# Editing a minibinder against a Longimicrobium DUF4156 protein

The target is a DUF4156 domain-containing protein from Longimicrobium.

Target sequence: MRALILAGSVLALAACTPTVESASFAAGMAPRPADAPIVIYQQNRPTCAFTEVGWVSGTKTLSATTPDEVLAAMRERARAMGGDAIVGLVSGGESLTVGNEVVQSSALFKGTVVRFNDPGCTT

Starting binder: GEIPRTFTLSPQTPEEFARIEREIEAALAARARGAPPSPRSPLYFFSPSFLRQARRALLREKRRKLRQ

Structure prediction before any mutation:
């Protein structure tokens, strides 16, 4: 009798996390620690001088996925990209019309990942 | 800088379709290499999944408009 190992169950759990897409503008940025704060700015900008690292977007994977869970996943990606903040956060994503064809992004949120130029600057 | 969330393209000629196809393919190839997208391109903010959807939409519109 072949016993099913718990490893198969672990793979199923990965499908419950929000989907995050990103693109980096810069190479070689060291990731931030897992517990580093990532401040989210919608209309305001940091007072720190910063460099744009890339952009990040998040999509719900299940109807029960909350907006806060999507933002948490986006913060994790921002840390991995070496970012300190997400600026210009908007709800939704882009849409494109090509003649009669319409393409709509499924993203719930999108924003720009930035890294502060001065390591002593936090806002 | 906030980028407009809605974009409209109205290609009319085979040359216009071909140009946009090349831009989409170039953006997808850059993403596959891990290269940064060009900041001058309107495709700068599009994800790979969105670019693939855009490519399909462009091909459908090309077939519709140029089948004559």
């Amino acid at each position: 009798m072949r016993a099913l190992i718990l490893a198969g169950s672990v793979l199923a759990l990965a499908a419950c996390t929000p989907t995050v897409e990103s693109a980096s503008f810069a190479a070689g940025m060291a990731p931030r620690p897992a517990d580093a704060p990532i401040v989210i700015y919608q209309q305001n900008r940091p007072t720190c001088a910063f460099t744009e690292v890339g952009w990040v977007s998040g999509t719900k994977t299940l109807s029960a996925t909350t907006p806060d869970e999507v933002l948490a996943a986006m913060r994790e990606r921002a840390r991995a990209m070496g970012g300190d903040a997400i600026v210009g956060l908007v709800s939704g994503g882009e849409s494109l019309t090509v003649g009669n064809e319409v393409v709509q992004s499924s993203a719930l949120f999108k924003g720009t990942v930035v890294r502060f130029n001065d390591p002593g600057c936090t806002t | 800088g906030e980028i407009p969330r809605t974009f409209t393209l109205s290609p009319q000629t085979p040359e216009e379709f071909a140009r946009i196809e090349r831009e989409i393919e170039a953006a997808l190839a850059a993403r596959a290499r891990g290269a940064p997208p060009s900041p001058r391109s309107p495709l700068y903010f599009f994800s790979p999944s969105f670019l693939r959807q855009a490519r399909r939409a462009l091909l459908r519109e090309k077939r519709r408009k140029l089948r004559q």

All structures and effects on binding described here were predicted by computation, not measured in a laboratory.

## The N-terminal segment and second helix

The first design combined Arg5Phe, in the binder's N-terminal loop, with Gln53Arg, in its second helix, and was expected to reduce affinity greatly relative to its parent, the best design so far (here the starting binder). Arg5 had hydrogen-bonded to the backbone of the target's Ser91 and Ser95, while Gln53 had rested against the target's Val103. The edited binder could not be placed reliably, so no new contacts explained the result.

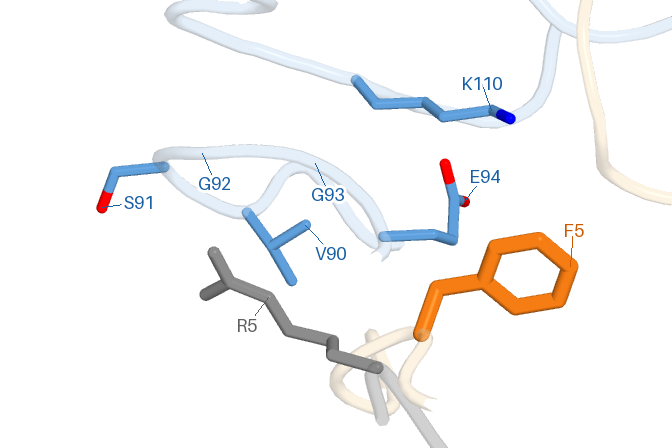
Arg5Phe, overlaid on the parent's pose near target Val90, Ser91 and Lys110, with the old side chain gray, the new one orange and target residues blue. The close-ups each come from a single predicted structure, whose polar contacts are dashed; the description keeps to bonds found in a majority of the models.

Ala54Ile and Arg60Ser, both in the second helix, were together expected to reduce affinity. Ile54 pressed against the target's Leu96, which alanine had only grazed, but the binder's Phe50 lost its contact with that leucine. Ser60 gave up arginine's salt bridge to the target's Glu101 and found no lasting partner. Losing the charge pair may have outweighed the added hydrophobic contact.

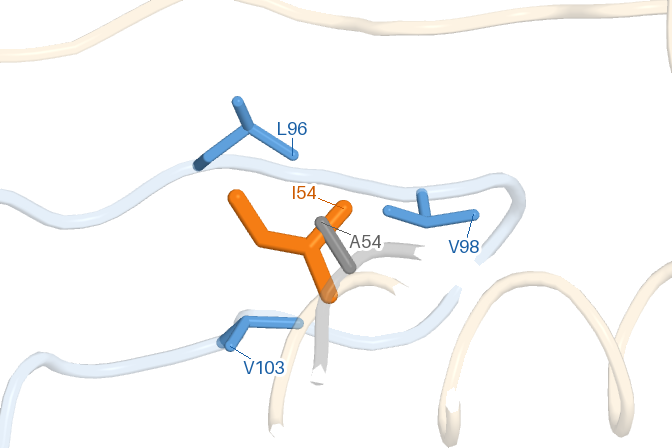
Ala54Ile beside target Leu96, Val98 and Val103.

With the loop edits Arg5Tyr and Tyr44Phe, affinity was expected to stay about the same. Tyr5 kept the backbone bond to the target's Ser95 and traded the Ser91 bond for contact with Val90 and Lys110. Phe44 lost tyrosine's contact with the target's Phe25 and its backbone bond to Trp55. Gains and losses may have cancelled, and the starting binder remained the parent.

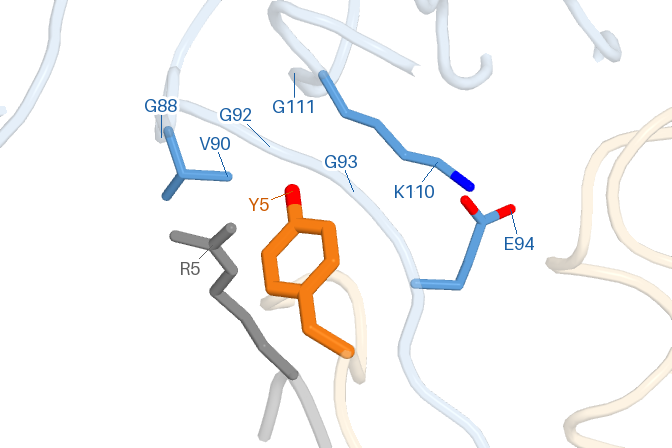
Arg5Tyr among target Val90, Glu94, Lys110 and Gly111.

## The binder's strand and central loop

Thr6Ser, in the binder's strand, and Tyr44Arg, in its central loop, were expected to enhance affinity. Ser6 formed a hydrogen bond with the target's Ser95, which threonine had hardly reached. Arg44 kept the backbone bond to the target's Trp55 but not the contact with Phe25. Its positive charge lay near the target's Glu52, a plausible advantage, though no salt bridge was seen in this design. Both edits passed into the new parent.

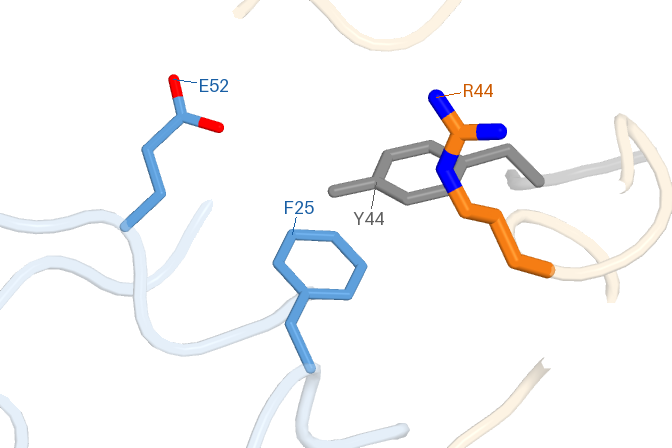
Tyr44Arg near target Phe25 and Glu52.

No appreciable change in affinity was expected from Arg5Phe with Phe7Tyr. Phe5 lost arginine's bond to the target's Ser91 but lay against Val90, Lys110 and Gly111, while the binder's Ile3 lost contact with the latter two. In the strand, Tyr7 preserved the backbone bonds to the target's Ser95 and Thr97 and dropped the contact with Glu94. The ring at position 5 seemed largely to take over surface already covered, and neither edit was kept.

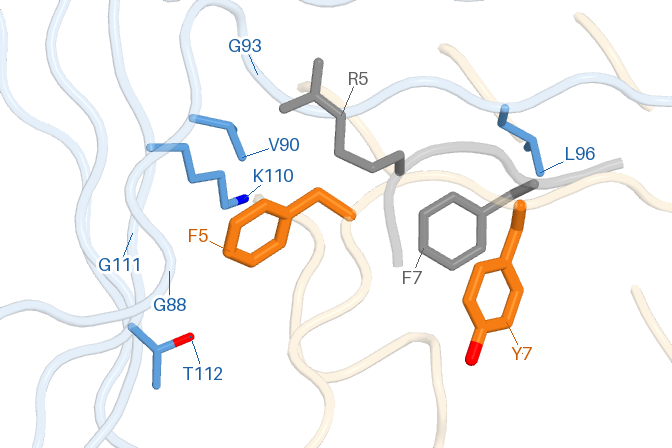
Arg5Phe and Phe7Tyr with target Val90, Leu96, Lys110 and Gly111.

## The second helix and the target's 94–111 stretch

A design pairing Pro48Ala with Gln53Arg, both in the second helix, was expected to enhance affinity. Position 48 only brushed the target's Glu21, before and after. Arg53 maintained the contact with the target's Val103 and added a hydrogen bond to the backbone of Gln104, plausibly thanks to its longer reach. That bond was the clearest gain, although alanine could also have altered the start of the helix. This design became the parent.

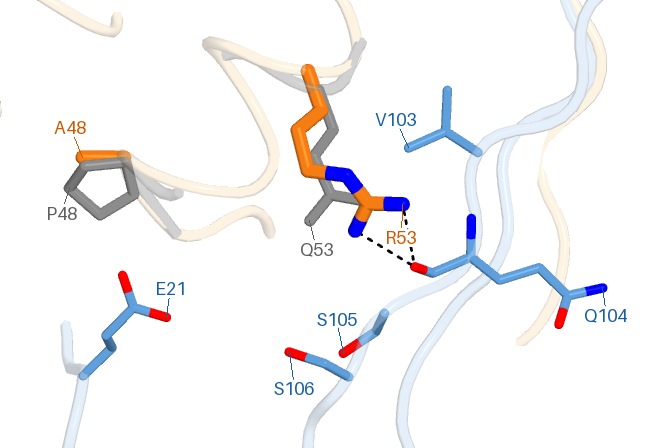
Gln53Arg and Pro48Ala with target Glu21, Val103 and Gln104.

Arg5Phe, Phe7Ala and the first-helix edit Arg31Leu were jointly expected to enhance affinity. Phe5 exchanged the bond to the target's Ser91 for contact with Trp55, Lys110 and Gly111. Ala7 gave up contact with the target's Glu94 and Leu96 but kept its backbone bonds, and Leu31 lost arginine's faint touch on Ala23. Elsewhere, the binder's Arg44 formed a salt bridge with the target's Glu52, while its Ser6 lost the bond to Ser95.

All three edits were carried forward. The parent now held both Phe5 and Arg53, the pair from the first design, so their effect evidently depended on the surrounding sequence.

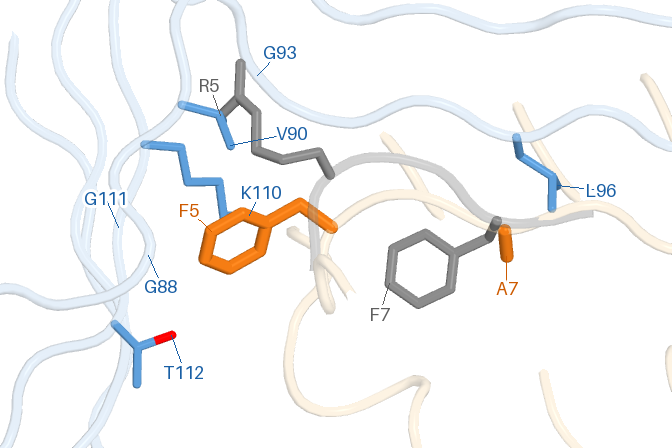
Arg5Phe and Phe7Ala near target Val90, Leu96 and Lys110, with the old binder overlaid on the new pose.

Leu9Ser in the strand, together with Phe46Ala in the central loop, was expected to reduce affinity sharply. Leu9 had covered the target's Leu96 and made backbone bonds to Thr97 and Gly99, whereas Ser9 merely skimmed Thr97. Ala46 still touched the target's Glu94, as phenylalanine had. Removing two large hydrophobic side chains probably loosened both the strand pairing and the packing around it.

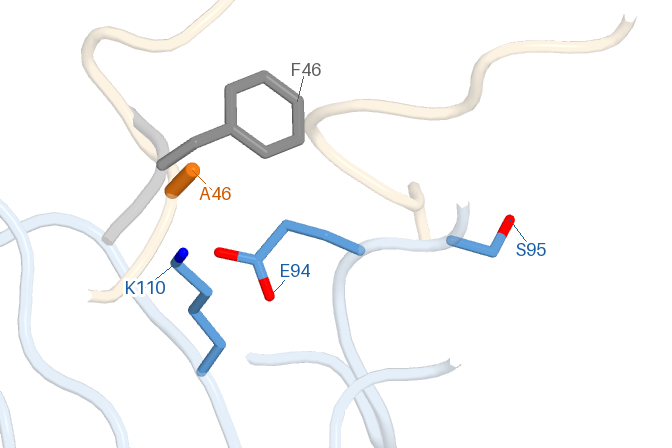
Phe46Ala beside target Glu94, Ser95 and Lys110.

A large reduction in affinity was also expected for Phe46Ser with Phe50Tyr. In the parent, Phe46 met the target's Glu94, and the helical Phe50 spread across the target's residues 94–96 and 103–105. No dependable complex emerged for this design, leaving the cause uncertain, though it was the second to fare badly without a ring at position 46.

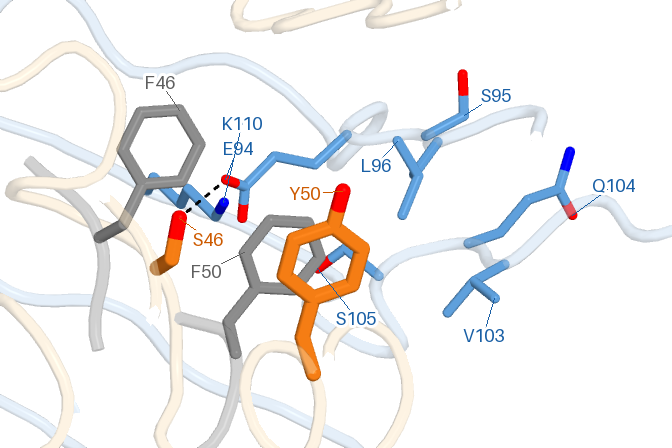
Phe50Tyr and Phe46Ser with target Glu94, Leu96, Val103 and Ser105.

## The surface around the target's Lys110 and Ser95

Phe5Gln and Arg53His were expected to reduce affinity substantially. Gln5 held the backbone bond to the target's Ser95 but none of the ring's contacts with Trp55, Lys110 and Gly111. The shorter His53 lost the bond to the target's Gln104 and scarcely reached Val103. The salt bridge from the binder's Arg44 to the target's Glu52 vanished too, so the cost could have come from several places.

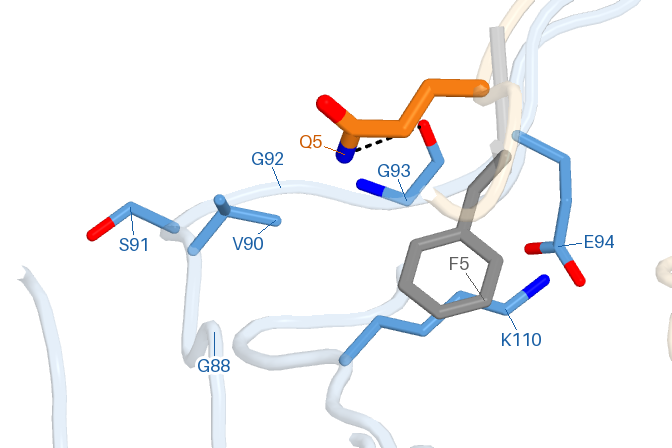
Phe5Gln near target Val90, Glu94 and Lys110.

The combination of Phe5Gln, Ser6Asp and Leu58Ser was likewise expected to reduce affinity by a wide margin. Gln5 again shed the ring's contacts, and the binder's Arg44 again lost its salt bridge. Asp6 gained a hydrogen bond to the target's Ser95, while helical position 58 stayed at the fringe of the target's Val98. The shared losses suggested that a polar amide was a poor substitute for the ring at position 5, although it was never tried alone.

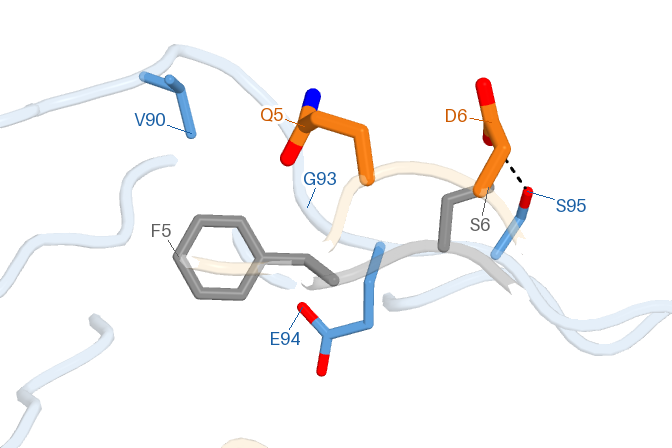
Phe5Gln and Ser6Asp near target Val90, Glu94 and Ser95, with the old binder overlaid on the new pose.

## The patch around the target's Leu96

For Ala54Phe with Arg60His, affinity was expected to be greatly reduced. Phe54 made fuller contact with the target's Leu96 than alanine had. His60 stayed against the target's Glu101 but, being shorter and mostly uncharged, formed no salt bridge. As in the second design, added bulk at 54 coincided with lost charge at 60, and their effects could not be separated.

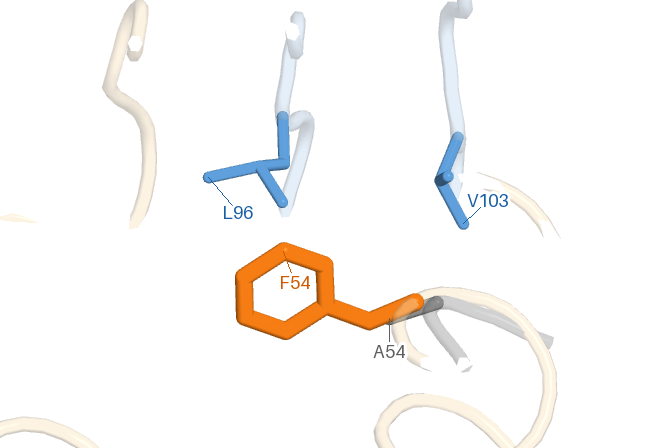
Ala54Phe beside target Leu96 and Val103.

Ala7Val with Ala54Arg was expected to reduce affinity severely. Ala7 had supplied backbone bonds to the target's Ser95 and Thr97, and Ala54 had sat just at the edge of Leu96. The new complex was too uncertain to show contacts. A long, charged arginine may have suited that hydrophobic spot poorly, but a contribution from valine could not be excluded.

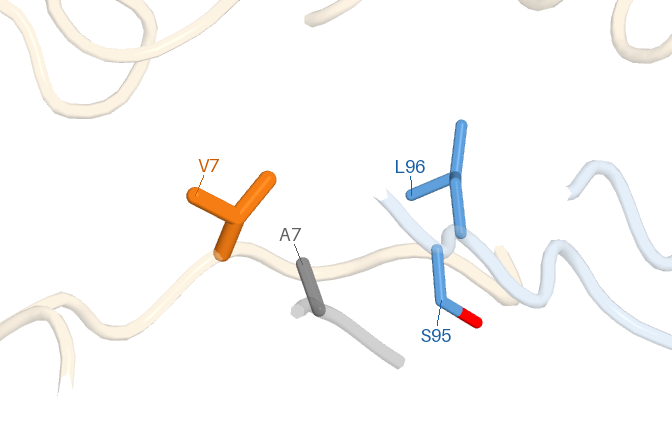
Ala7Val, overlaid on the parent's pose, beside target Ser95 and Leu96.

Ala7Leu and Phe50Thr were expected to enhance affinity. Leu7 retained the strand's backbone bonds and added contact with the target's Leu96. Thr50 covered less surface than phenylalanine, but still touched Leu96 and hydrogen-bonded to the target's Glu94. The binder's Phe46 and Ala54 also closed in on Leu96, suggesting that removing the ring let its neighbours settle around this leucine. Despite some lost contact with the target's Val98 and Glu101, this design became the parent.

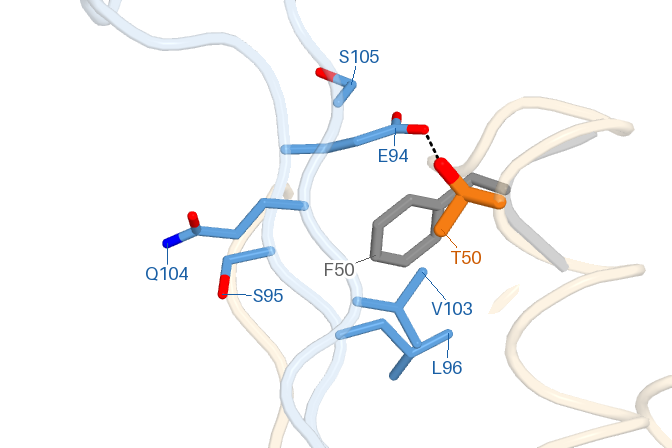
Phe50Thr among target Glu94, Leu96, Val103 and Ser105.

## The flanks of the interface

A steep reduction in affinity was expected from Ser47Phe, in the central loop, with Ala57Leu, in the second helix. Phe47 touched more of the target, including Glu21 and Ser105, but lost serine's side-chain hydrogen bond to Glu94. Leu57 added the target's Val103 to alanine's contacts with Val98 and Glu101. Extra contact was thus no guarantee of improvement, perhaps because the larger residues crowded the interface or left Glu94 short of a polar partner.

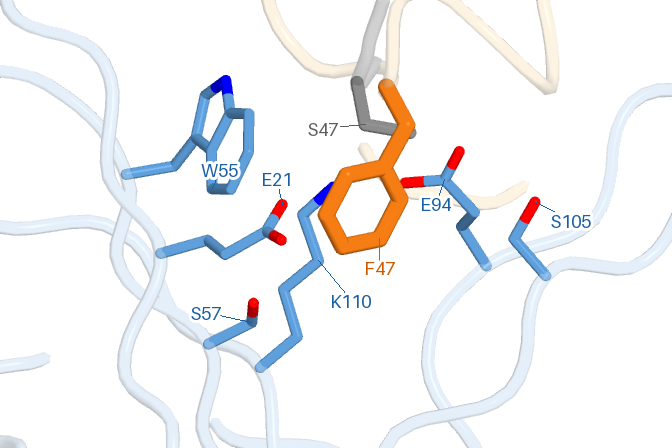
Ser47Phe among target Glu21, Trp55, Glu94 and Ser105.

Ser6Tyr with Ala57Asn left the expected affinity essentially unchanged. Tyr6 lay against the target's Glu94, where serine had only grazed Ser95. Asn57 kept contact with the target's Glu101 but lost Val98. Both substitutions appeared tolerable in combination, and the parent was retained.

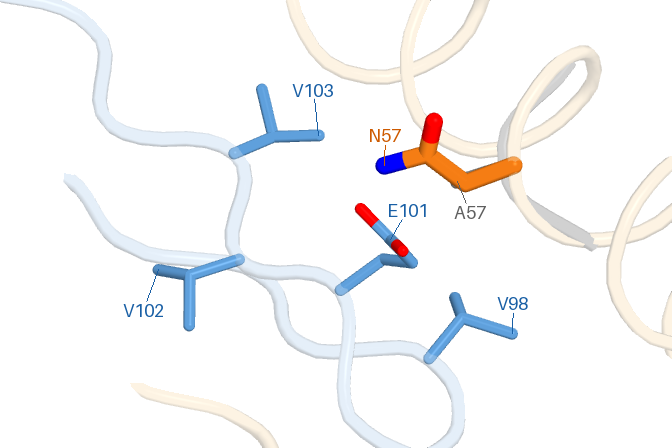
Ala57Asn near target Val98, Glu101 and Val103.

Pro36Leu, in a binder loop, and Arg64Lys, late in the second helix, were expected to reduce affinity. Leu36 kept proline's contact with the target's Phe25 but lost Ala26, and Lys64 lacked even arginine's slight contact with the target's Asn100. These small changes did not fully explain the result, although proline's rigidity may have helped to shape the loop.

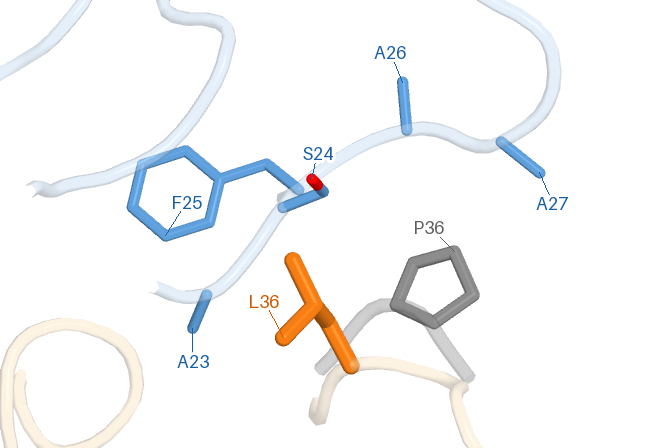
Pro36Leu beside target Phe25 and Ala26.

## What the target asks of a binder

The best design overall was the one that introduced Ala7Leu and Phe50Thr. Relative to the starting binder, it carried Arg5Phe, Thr6Ser, Phe7Leu, Arg31Leu, Tyr44Arg, Pro48Ala, Phe50Thr and Gln53Arg. Its interface was modelled with confidence, and it was expected to have greatly enhanced affinity.

Final binder: GEIPFSLTLSPQTPEEFARIEREIEAALAALARGAPPSPRSPLRFFSASTLRRARRALLREKRRKLRQ

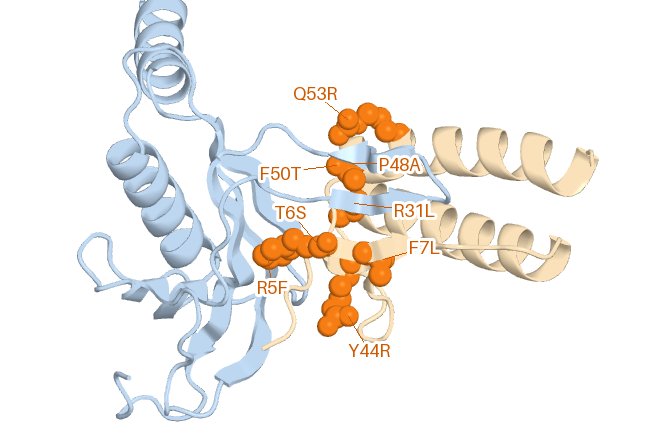
The final complex, with the target pale blue, the binder pale orange and side chains that differ from the start as orange spheres.

The predictions favored a binder whose residues 5, 7 and 9 paired backbone to backbone with the target's Ser95, Thr97 and Gly99. They favored hydrophobic cover for the target's Leu96, supplied by the binder's Leu7, Leu9, Phe46 and a small Ala54. In the later designs, they also preferred an aromatic ring at binder position 5, against the target's Val90, Lys110 and Gly111.

Around this core, the favored binder offered small hydroxyl side chains at 47 and 50 to the target's Glu94. Its arginines at 44, 53 and 60 reached the target's Glu52, the Gln104 backbone and Glu101, respectively, and its Pro36 rested against the target's Phe25 and Ala26.

The predictions argued against glutamine at binder position 5, small residues at 9 or 46, bulk at 47 or 54, and shorter replacements for Arg53 or Arg60. Because every design combined edits, these preferences remained inferences about individual positions, and the pairing of Arg5Phe with Gln53Arg showed how much they could depend on the rest of the binder.